Scientist: The target is a diguanylate cyclase from Candidatus Atribacteria bacterium HGW-Atribacteria-1, possibly just one domain of it.

Target sequence: MLYLDVDKFKEINDTYGHKEGDRVLKEVAHLFKSTLREIDIICRIGGDEFLLIFPESSLNDVPLIRERLSKNLEKLSQSLNKPYKISFSIGLSVYDPFNPQPVEKLIHLADQRMYEDKNKKDEKHRKE

Starting minibinder: RRALRRLLSAFLIALAATDDPEQIEYLERKFRRFAPGLSPEDREEMIRLFRRRGRGAPFSEIKERILRIIRRVRQ

This is the structural model for those sequences.
């Protein structure tokens, strides 16, 4: 599963208003529906957080899924032609059927990895 | 078998992650469409558990019942 957060979503709301922020979330949800298979599960957790669950995908499929999401996100950003770009911070966790873990731990691990991804982006910006 | 267990585990994860009635209704519709391999009794139990969750039942109330259904899925 992938835990995702829309980068700088608060800044989009603060700069362009909540109506624009709501539009961003609708476009992101549409991007997920058009990128993923019908069997895949799309959950909106909070305002700008999403959980994507892939019951029929393996670990080997994850790079391809991430590449498709990245390519479709770039196309979305170009077609919107806005002064901001839409990007994600992403955390991965994998259910192992031979060593099953509590689902709460899997969610927490993906969230923690998503937060670490966000922090790496923030550190790079500070060093520039 | 393994595919059904993975799908049921995906629903368990989703039900742990959200308490939004609209999202739980979406999950029930997806379950009805994609989870055909359960006994009639287990299928009805899953549907009852989606509805309890959608009416505000905490995840802890449904977690073990779903896990028992997952364990009953045979090879």
């Amino acid at each position: 599963m992938l835990y995702l957060d829309v980068d700088k979503f608060k800044e989009i709301n603060d700069t362009y208003g909540h109506k624009e922020g709501d539009r961003v979330l609708k476009e992101v949800a549409h991007l997920f529906k058009s990128t993923l298979r019908e069997i895949d599960i799309i959950c909106r957790i909070g305002g700008d957080e999403f959980l994507l669950i892939f019951p029929e995908s393996s670990l080997n499929d994850v790079p391809l899924i991430r590449e498709r999401l990245s390519k479709n996100l770039e196309k979305l950003s170009q077609s919107l032609n806005k002064p901001y770009k839409i990007s994600f911070s992403i955390g991965l966790s994998v259910y192992d059927p031979f060593n099953p873990q509590p689902v709460e731990k899997l969610i927490h691990l993906a969230d923690q990895r998503m937060y670490e991804d966000k922090n790496k982006k923030d550190e790079k910006h500070r060093k520039e | 078998r393994r595919a059904l267990r993975r799908l049921l585990s995906a629903f368990l994860i989703a039900l742990a992650a959200t308490d939004d009635p609209e999202q739980i209704e979406y999950l029930e519709r997806k379950f009805r469409r994609f989870a055909p391999g359960l006994s009639p009794e287990d299928r009805e139990e899953m549907i009852r558990l989606f509805r309890r969750r959608g009416r505000g039942a905490p995840f802890s109330e449904i977690k073990e019942r779903i896990l028992r259904i997952i364990r009953r899925v045979r090879q």

Colleague: All the structures and binding effects here come from computation rather than measurement.

Scientist: What happens with the binder edits Arg5 to Ile and Ser9 to His in helix 1, plus Ile66 to Val in helix 4?

Colleague: Predicted affinity rises, and this variant becomes the incumbent. Ser9 only grazes the target's Tyr95, whereas His9 hydrogen-bonds to it and packs against both it and Pro97. Ile5 brushes Pro97, and position 66 stays off the interface. A ring that can both pack and hydrogen-bond plausibly explains the gain, though the edits come together.

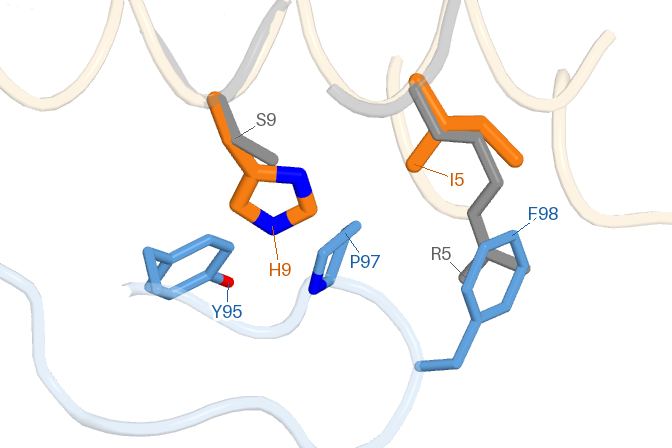
Ser9 to His and Arg5 to Ile near the target's Tyr95, Pro97 and Phe98, with old side chains gray, new ones orange and target residues blue. Here and below, any dashes link polar atoms that lie close in one sampled model; a bond that most other predictions lack is treated as absent in the text.

Scientist: And Leu7 to Tyr in helix 1, with Phe34 to His in helix 2?

Colleague: That comes out behind in the prediction. Tyr7 keeps the leucine's contact with the target's Pro55 and adds Ile39. His34 still meets the target's Glu38 but loses Ile39, so weaker hydrophobic packing there may be the cost. The incumbent stays.

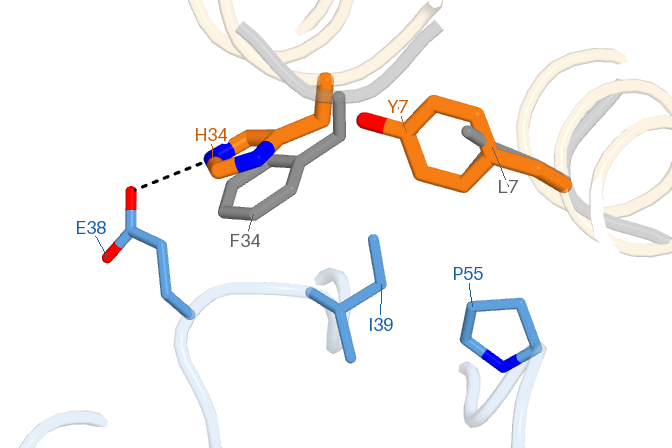
Leu7 to Tyr and Phe34 to His beside the target's Glu38, Ile39 and Pro55.

Scientist: What about His9 to Met, with Tyr26 to Glu and Phe34 to Ala in helix 2?

Colleague: The modelled interaction gets weaker, so none is kept. Met9 rests on the target's Tyr95 without the hydrogen bond or the Pro97 contact. Glu26 loses the tyrosine's bond to the backbone of target Ile42, and Ala34 hardly reaches Ile39. Helix 4 also loses packing on target Glu104, leaving several possible causes.

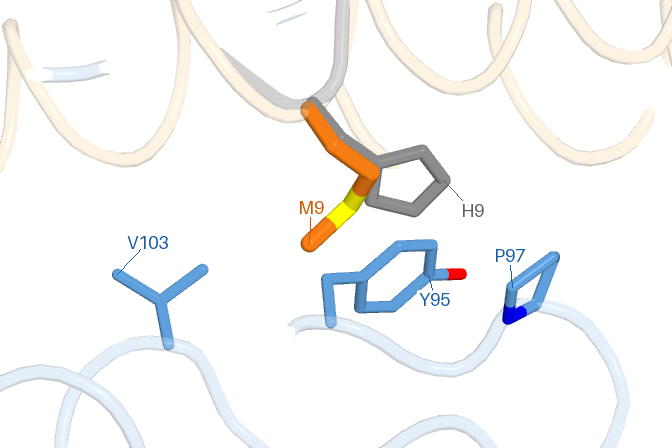
His9 to Met near the target's Tyr95, Pro97 and Val103.

Scientist: How do Ile5 to Tyr and Phe34 to Arg fare?

Colleague: The pair underperforms in silico and is dropped. Tyr5 gains packing and a hydrogen bond with the target's Tyr95. Arg34 retains Ile39 but not Glu38, which forms a salt bridge with the binder's Lys30. The contacts don't readily explain the decline.

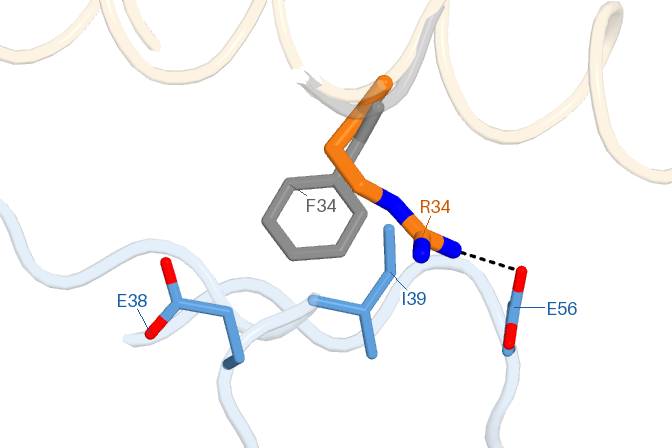
Phe34 to Arg with the target's Glu38, Ile39 and Glu56.

Scientist: Suppose we take His9 to Phe and Ala10 to Tyr in helix 1, and Arg74 to Ile in helix 4?

Colleague: That variant is far less likely to bind, by the model, and the incumbent holds. Where Ala10 sits against the target's Pro55, Tyr10 reaches Met1, Ile53 and Tyr95 and bonds to the backbone of Ser93 and Tyr95. But the binder shifts, and its Ile13 and Phe59 lose contact with target Ile53 and Val103, respectively. Hydrogen bonds from positions 9 and 74 also vanish. Position 10 may lack room for a ring.

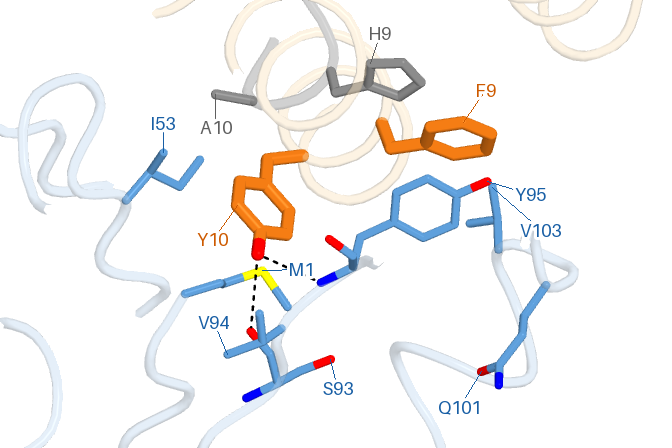
Ala10 to Tyr and His9 to Phe among the target's Met1, Ile53, Ser93, Tyr95 and Val103.

Scientist: What comes of Ala10 to Phe and Ala17 to Leu in helix 1, plus Leu27 to Ile in helix 2?

Colleague: Predicted affinity falls sharply, and the variant is discarded. No reliable binding arrangement emerges, so new contacts can't be read. In the incumbent, Ala17 lies close to the target's Ile45, Leu51 and Ile107, and Leu27 skims Ile41 and Cys43. Enlarging both alanines could crowd the interface.

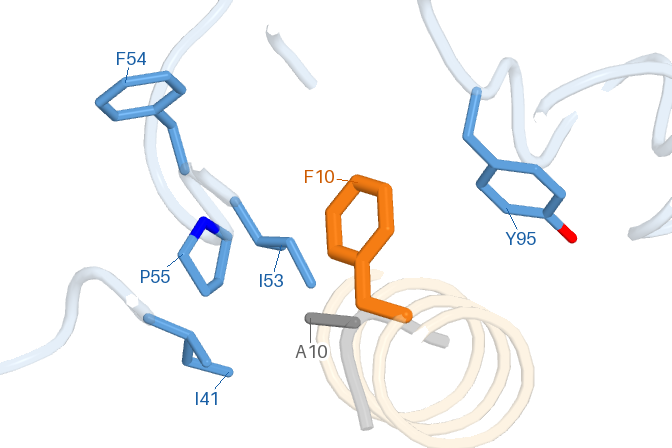
Ala10 to Phe near the target's Ile41, Ile53, Pro55 and Tyr95.

Scientist: And Tyr26 to Gln with Phe34 to Leu?

Colleague: The prediction is about level, so the incumbent remains. Gln26 gives up the backbone bond to the target's Ile42, and Leu34 holds Ile39 while releasing Glu38. Neither lost contact seems essential.

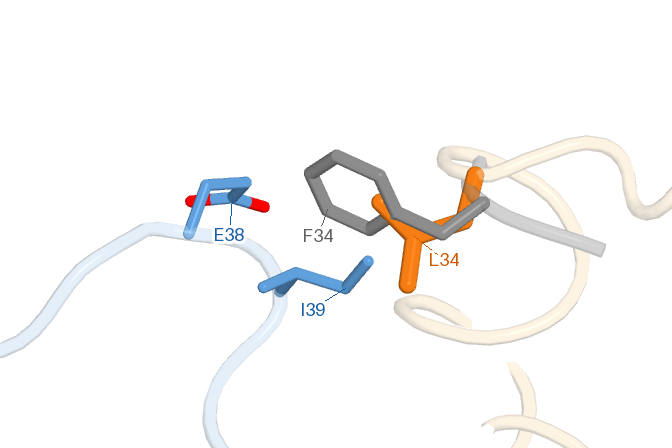
Phe34 to Leu beside the target's Glu38 and Ile39.

Scientist: What do Ile5 to His, Ala17 to Leu and Phe34 to His do?

Colleague: They come out far behind in the prediction and are set aside. His5 just grazes the target's Tyr95, and His34 keeps both Glu38 and Ile39. Leu17 now presses on Ile45, Leu51 and Ile107, but the binder's Ala10 leaves target Pro55 and its Phe59 leaves Glu104. Bulk at 17 may lever other contacts apart, although it isn't isolated.

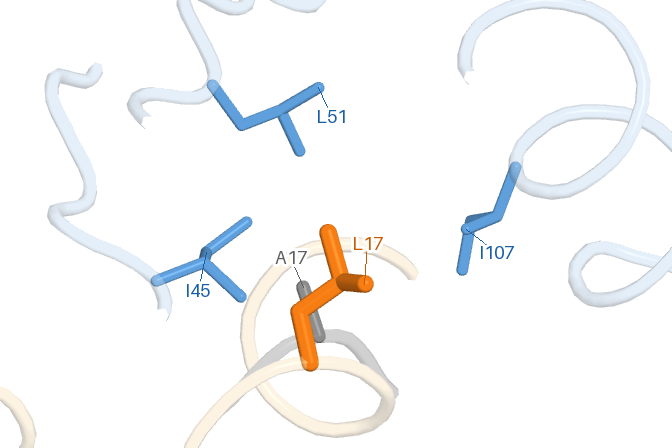
Ala17 to Leu against the target's Ile45, Leu51 and Ile107.

Scientist: How about Arg1 to Ser at the binder's N-terminus, and Phe11 to Leu in helix 1?

Colleague: This variant outperforms the incumbent in silico and replaces it. Position 1 has no lasting target contact either way, and Leu11 packs on the target's Ile41 as the phenylalanine does. The binder's Leu7 and Lys30 even lose some packing. Leucine may fit more comfortably, but the contacts show no clear cause.

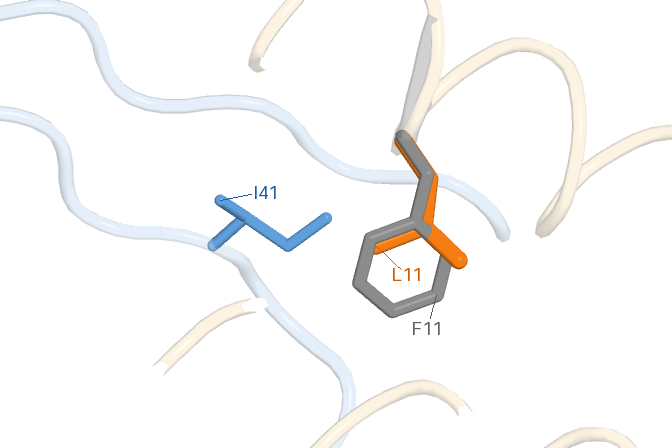
Phe11 to Leu next to the target's Ile41.

Scientist: What follows from Ile5 to Asn, Lys30 to Glu in helix 2, and Phe59 to Ile in helix 4?

Colleague: The modelled interaction gets much weaker, with no trustworthy placement of the binder, so we keep the incumbent. There, Ile5 lies on the target's Phe98, Phe59 on Val103, and Lys30 bonds to the backbone of Glu38 and Asp40. Glutamate can't donate those bonds and would bring negative charge to an acidic loop, making it a likely contributor.

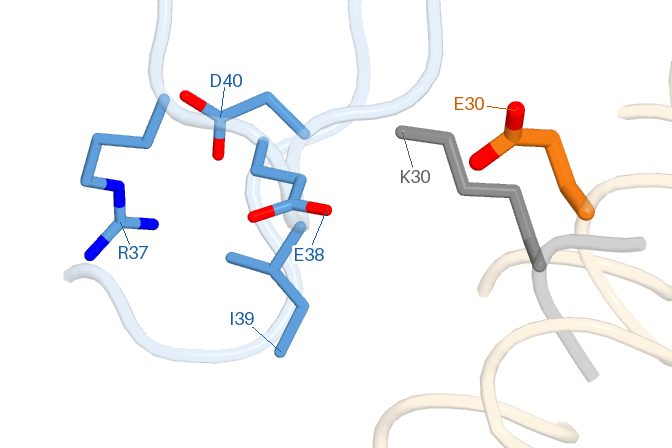
Lys30 to Glu by the target's Arg37, Glu38, Ile39 and Asp40.

Scientist: And Ala3 to Leu with His9 to Phe, both in helix 1?

Colleague: Predicted affinity is essentially unchanged, and neither is adopted. Leu3 extends from a light touch on the target's Glu56 to packing on Ile39, Pro55 and Glu56. Phe9 lacks the hydrogen bond but covers Tyr95, Pro97, Pro100, Val103 and Leu106. Broader packing may offset that bond. Since Phe9 is tolerated here, it probably doesn't account alone for the earlier drop alongside Tyr10.

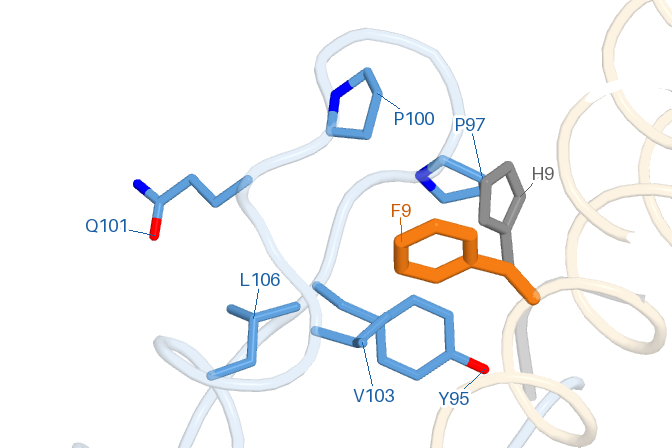
His9 to Phe among the target's Tyr95, Pro97, Pro100, Val103 and Leu106.

Scientist: What about Ile5 to Leu, Ala17 to Val and Phe59 to Arg?

Colleague: By the model, that is less likely to bind, so it goes no further. Leu5 preserves contact with the target's Phe98, and Val17 packs on Cys43, Ile45, Leu51 and Ile107. However, Arg59 loses Val103, a poor partner for a charged side chain, and the binder's Gln23 loses its bond to the backbone of target Arg44. Either loss could matter.

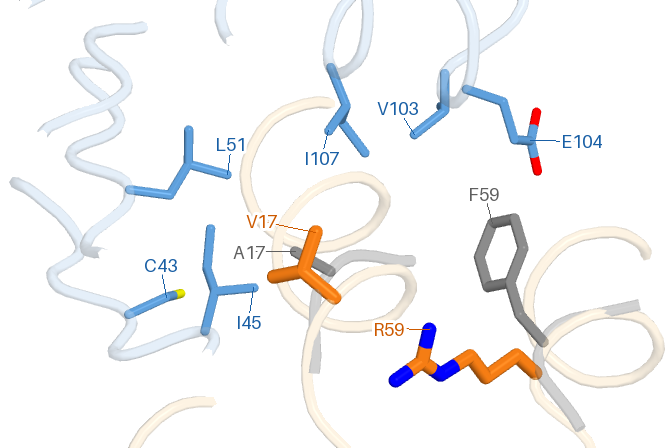
Ala17 to Val and Phe59 to Arg near the target's Cys43, Ile45, Leu51, Val103 and Ile107.

Scientist: How does Leu12 to Gly in helix 1 go with Arg74 to Met?

Colleague: Predicted affinity falls, leaving the incumbent in place. Met74 packs on the target's Phe98 just as the arginine does. Gly12 has no side chain to meet Val103, and the binder's Phe59 loses that residue too. Uncovering Val103 may be the cost, and glycine also tends to destabilize helices.

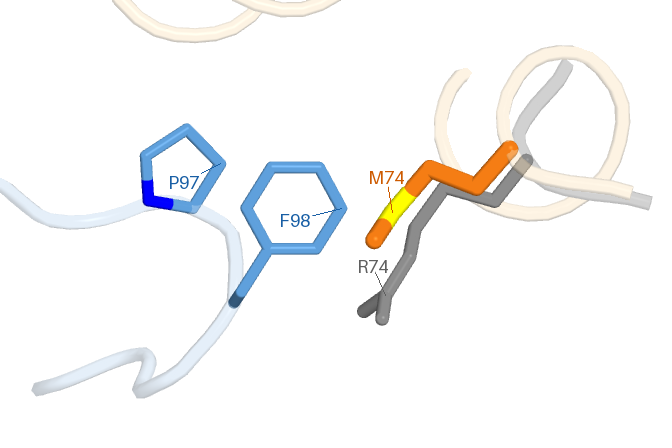
Arg74 to Met beside the target's Pro97 and Phe98.

Scientist: And Leu11 to Ser with Ala16 to Ile, both in helix 1?

Colleague: They underperform badly in silico and aren't retained. Small, polar Ser11 abandons the target's Ile41. Ile16 packs on Glu104 and Ile107, where alanine only skims Val103 and Ile107. Lost hydrophobic contact at 11, crowding at 16, or both could be responsible.

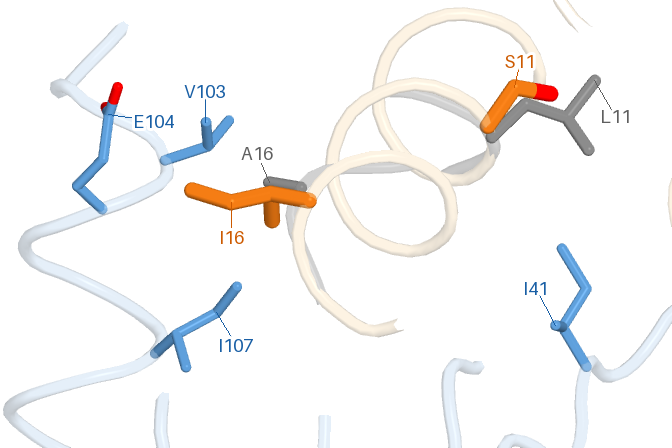
Ala16 to Ile and Leu11 to Ser with the target's Ile41, Val103, Glu104 and Ile107.

Scientist: What happens with Lys30 to His and Phe34 to Thr?

Colleague: The modelled interaction is about as strong as before, and the incumbent stays. His30 keeps the backbone bonds to the target's Glu38 and Asp40, adds one to Ile39, and packs on Ile39 and Ile41. Thr34 retains only Ile39. This suggests position 30 can manage with a hydrogen-bond donor other than lysine.

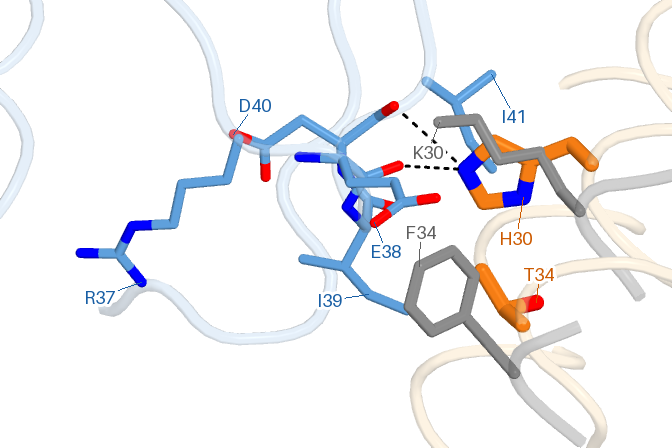
Lys30 to His and Phe34 to Thr along the target's Glu38, Ile39, Asp40 and Ile41.

Scientist: And Arg6 to Asn in helix 1, with Lys30 to Ile and Arg33 to Tyr in helix 2?

Colleague: Predicted affinity drops steeply, so these are left out. Asn6 loses the salt bridge to the target's Glu56 and the backbone bond to Pro55. Ile30 can't make the lysine's hydrogen bonds, and Tyr33 gives up the salt bridge to Glu38. Together they strip positive charge from beside acidic loops, which probably explains the result.

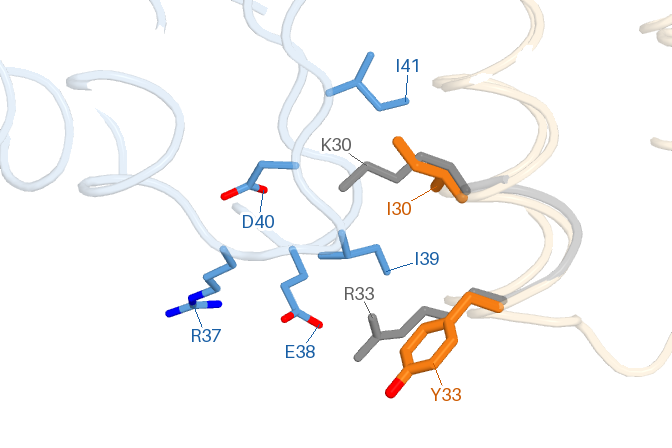
Lys30 to Ile and Arg33 to Tyr near the target's Glu38, Ile39, Asp40 and Ile41.

Scientist: What about Leu7 to Tyr, with Thr18 to Val in the loop after helix 1?

Colleague: This comes out ahead in the prediction and becomes the incumbent. Leu7 only brushes the target's Pro55, while Tyr7 packs on Ile39, Ile41 and Pro55 and hydrogen-bonds to the Ile39 backbone. Nonpolar Val18 settles against Cys43, which threonine just grazes. Either could help. Tyr7's earlier appearance comes with His34 and Phe11 and lacks that bond, so context may matter.

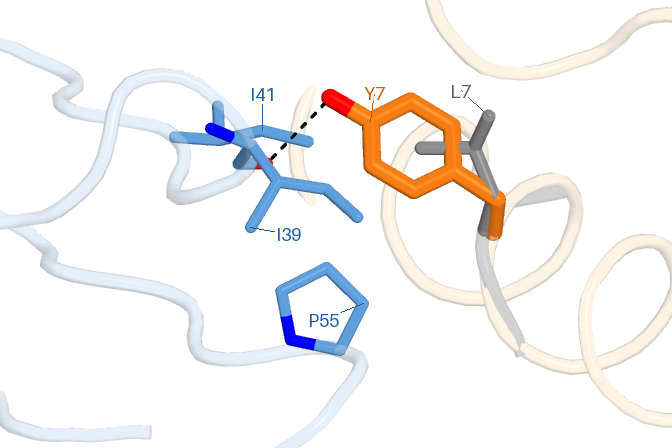
Leu7 to Tyr against the target's Ile39, Ile41 and Pro55.

Scientist: Which design is best overall?

Colleague: That incumbent, which carries Ser1, Ile5, Tyr7, His9, Leu11, Val18 and Val66. It comes out far ahead of the start in the prediction, with a confidently modelled interface.

Final sequence: SRALIRYLHALLIALAAVDDPEQIEYLERKFRRFAPGLSPEDREEMIRLFRRRGRGAPFSEIKERVLRIIRRVRQ

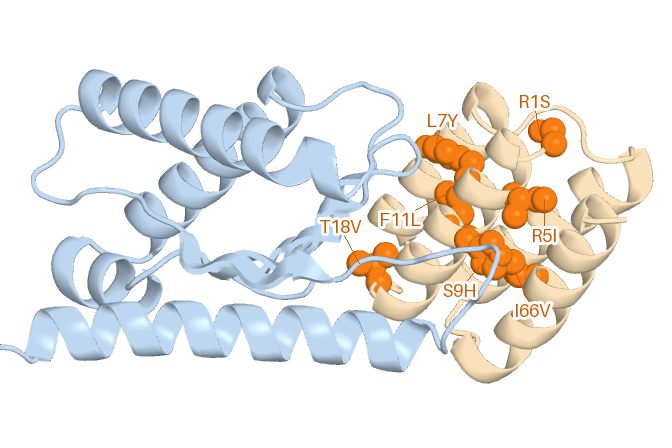
The whole final complex, with the target pale blue, the binder pale orange and side chains that differ from the start as orange spheres.

Scientist: So what does this target want from a binder?

Colleague: The predictions favor a hydrophobic helix 1 face, with Leu11 on the target's Ile41, Leu12 on Val103, and the unvaried Ile13 among Met1, Ile53, Tyr95, Val103 and Ile107. They favor rings at binder positions 7 and 9, reaching the target's Ile39 and Tyr95, and nonpolar Val18 and Phe59 against Cys43 and Val103.

Around that face, they favor a hydrogen-bond donor at binder position 30 and positive charges, with Arg6, Arg33 and Lys63 pairing with the target's Glu56, Glu38 and Glu104. Binder positions 26 and 34 tolerate some substitutions.

The changes to avoid appear to be enlarging the binder's alanines at 10, 16 and 17, cutting back the leucines at 11 and 12, and putting an acidic or purely hydrophobic side chain at 30. These are inferences from combined edits, and added contacts alone don't guarantee stronger predicted binding.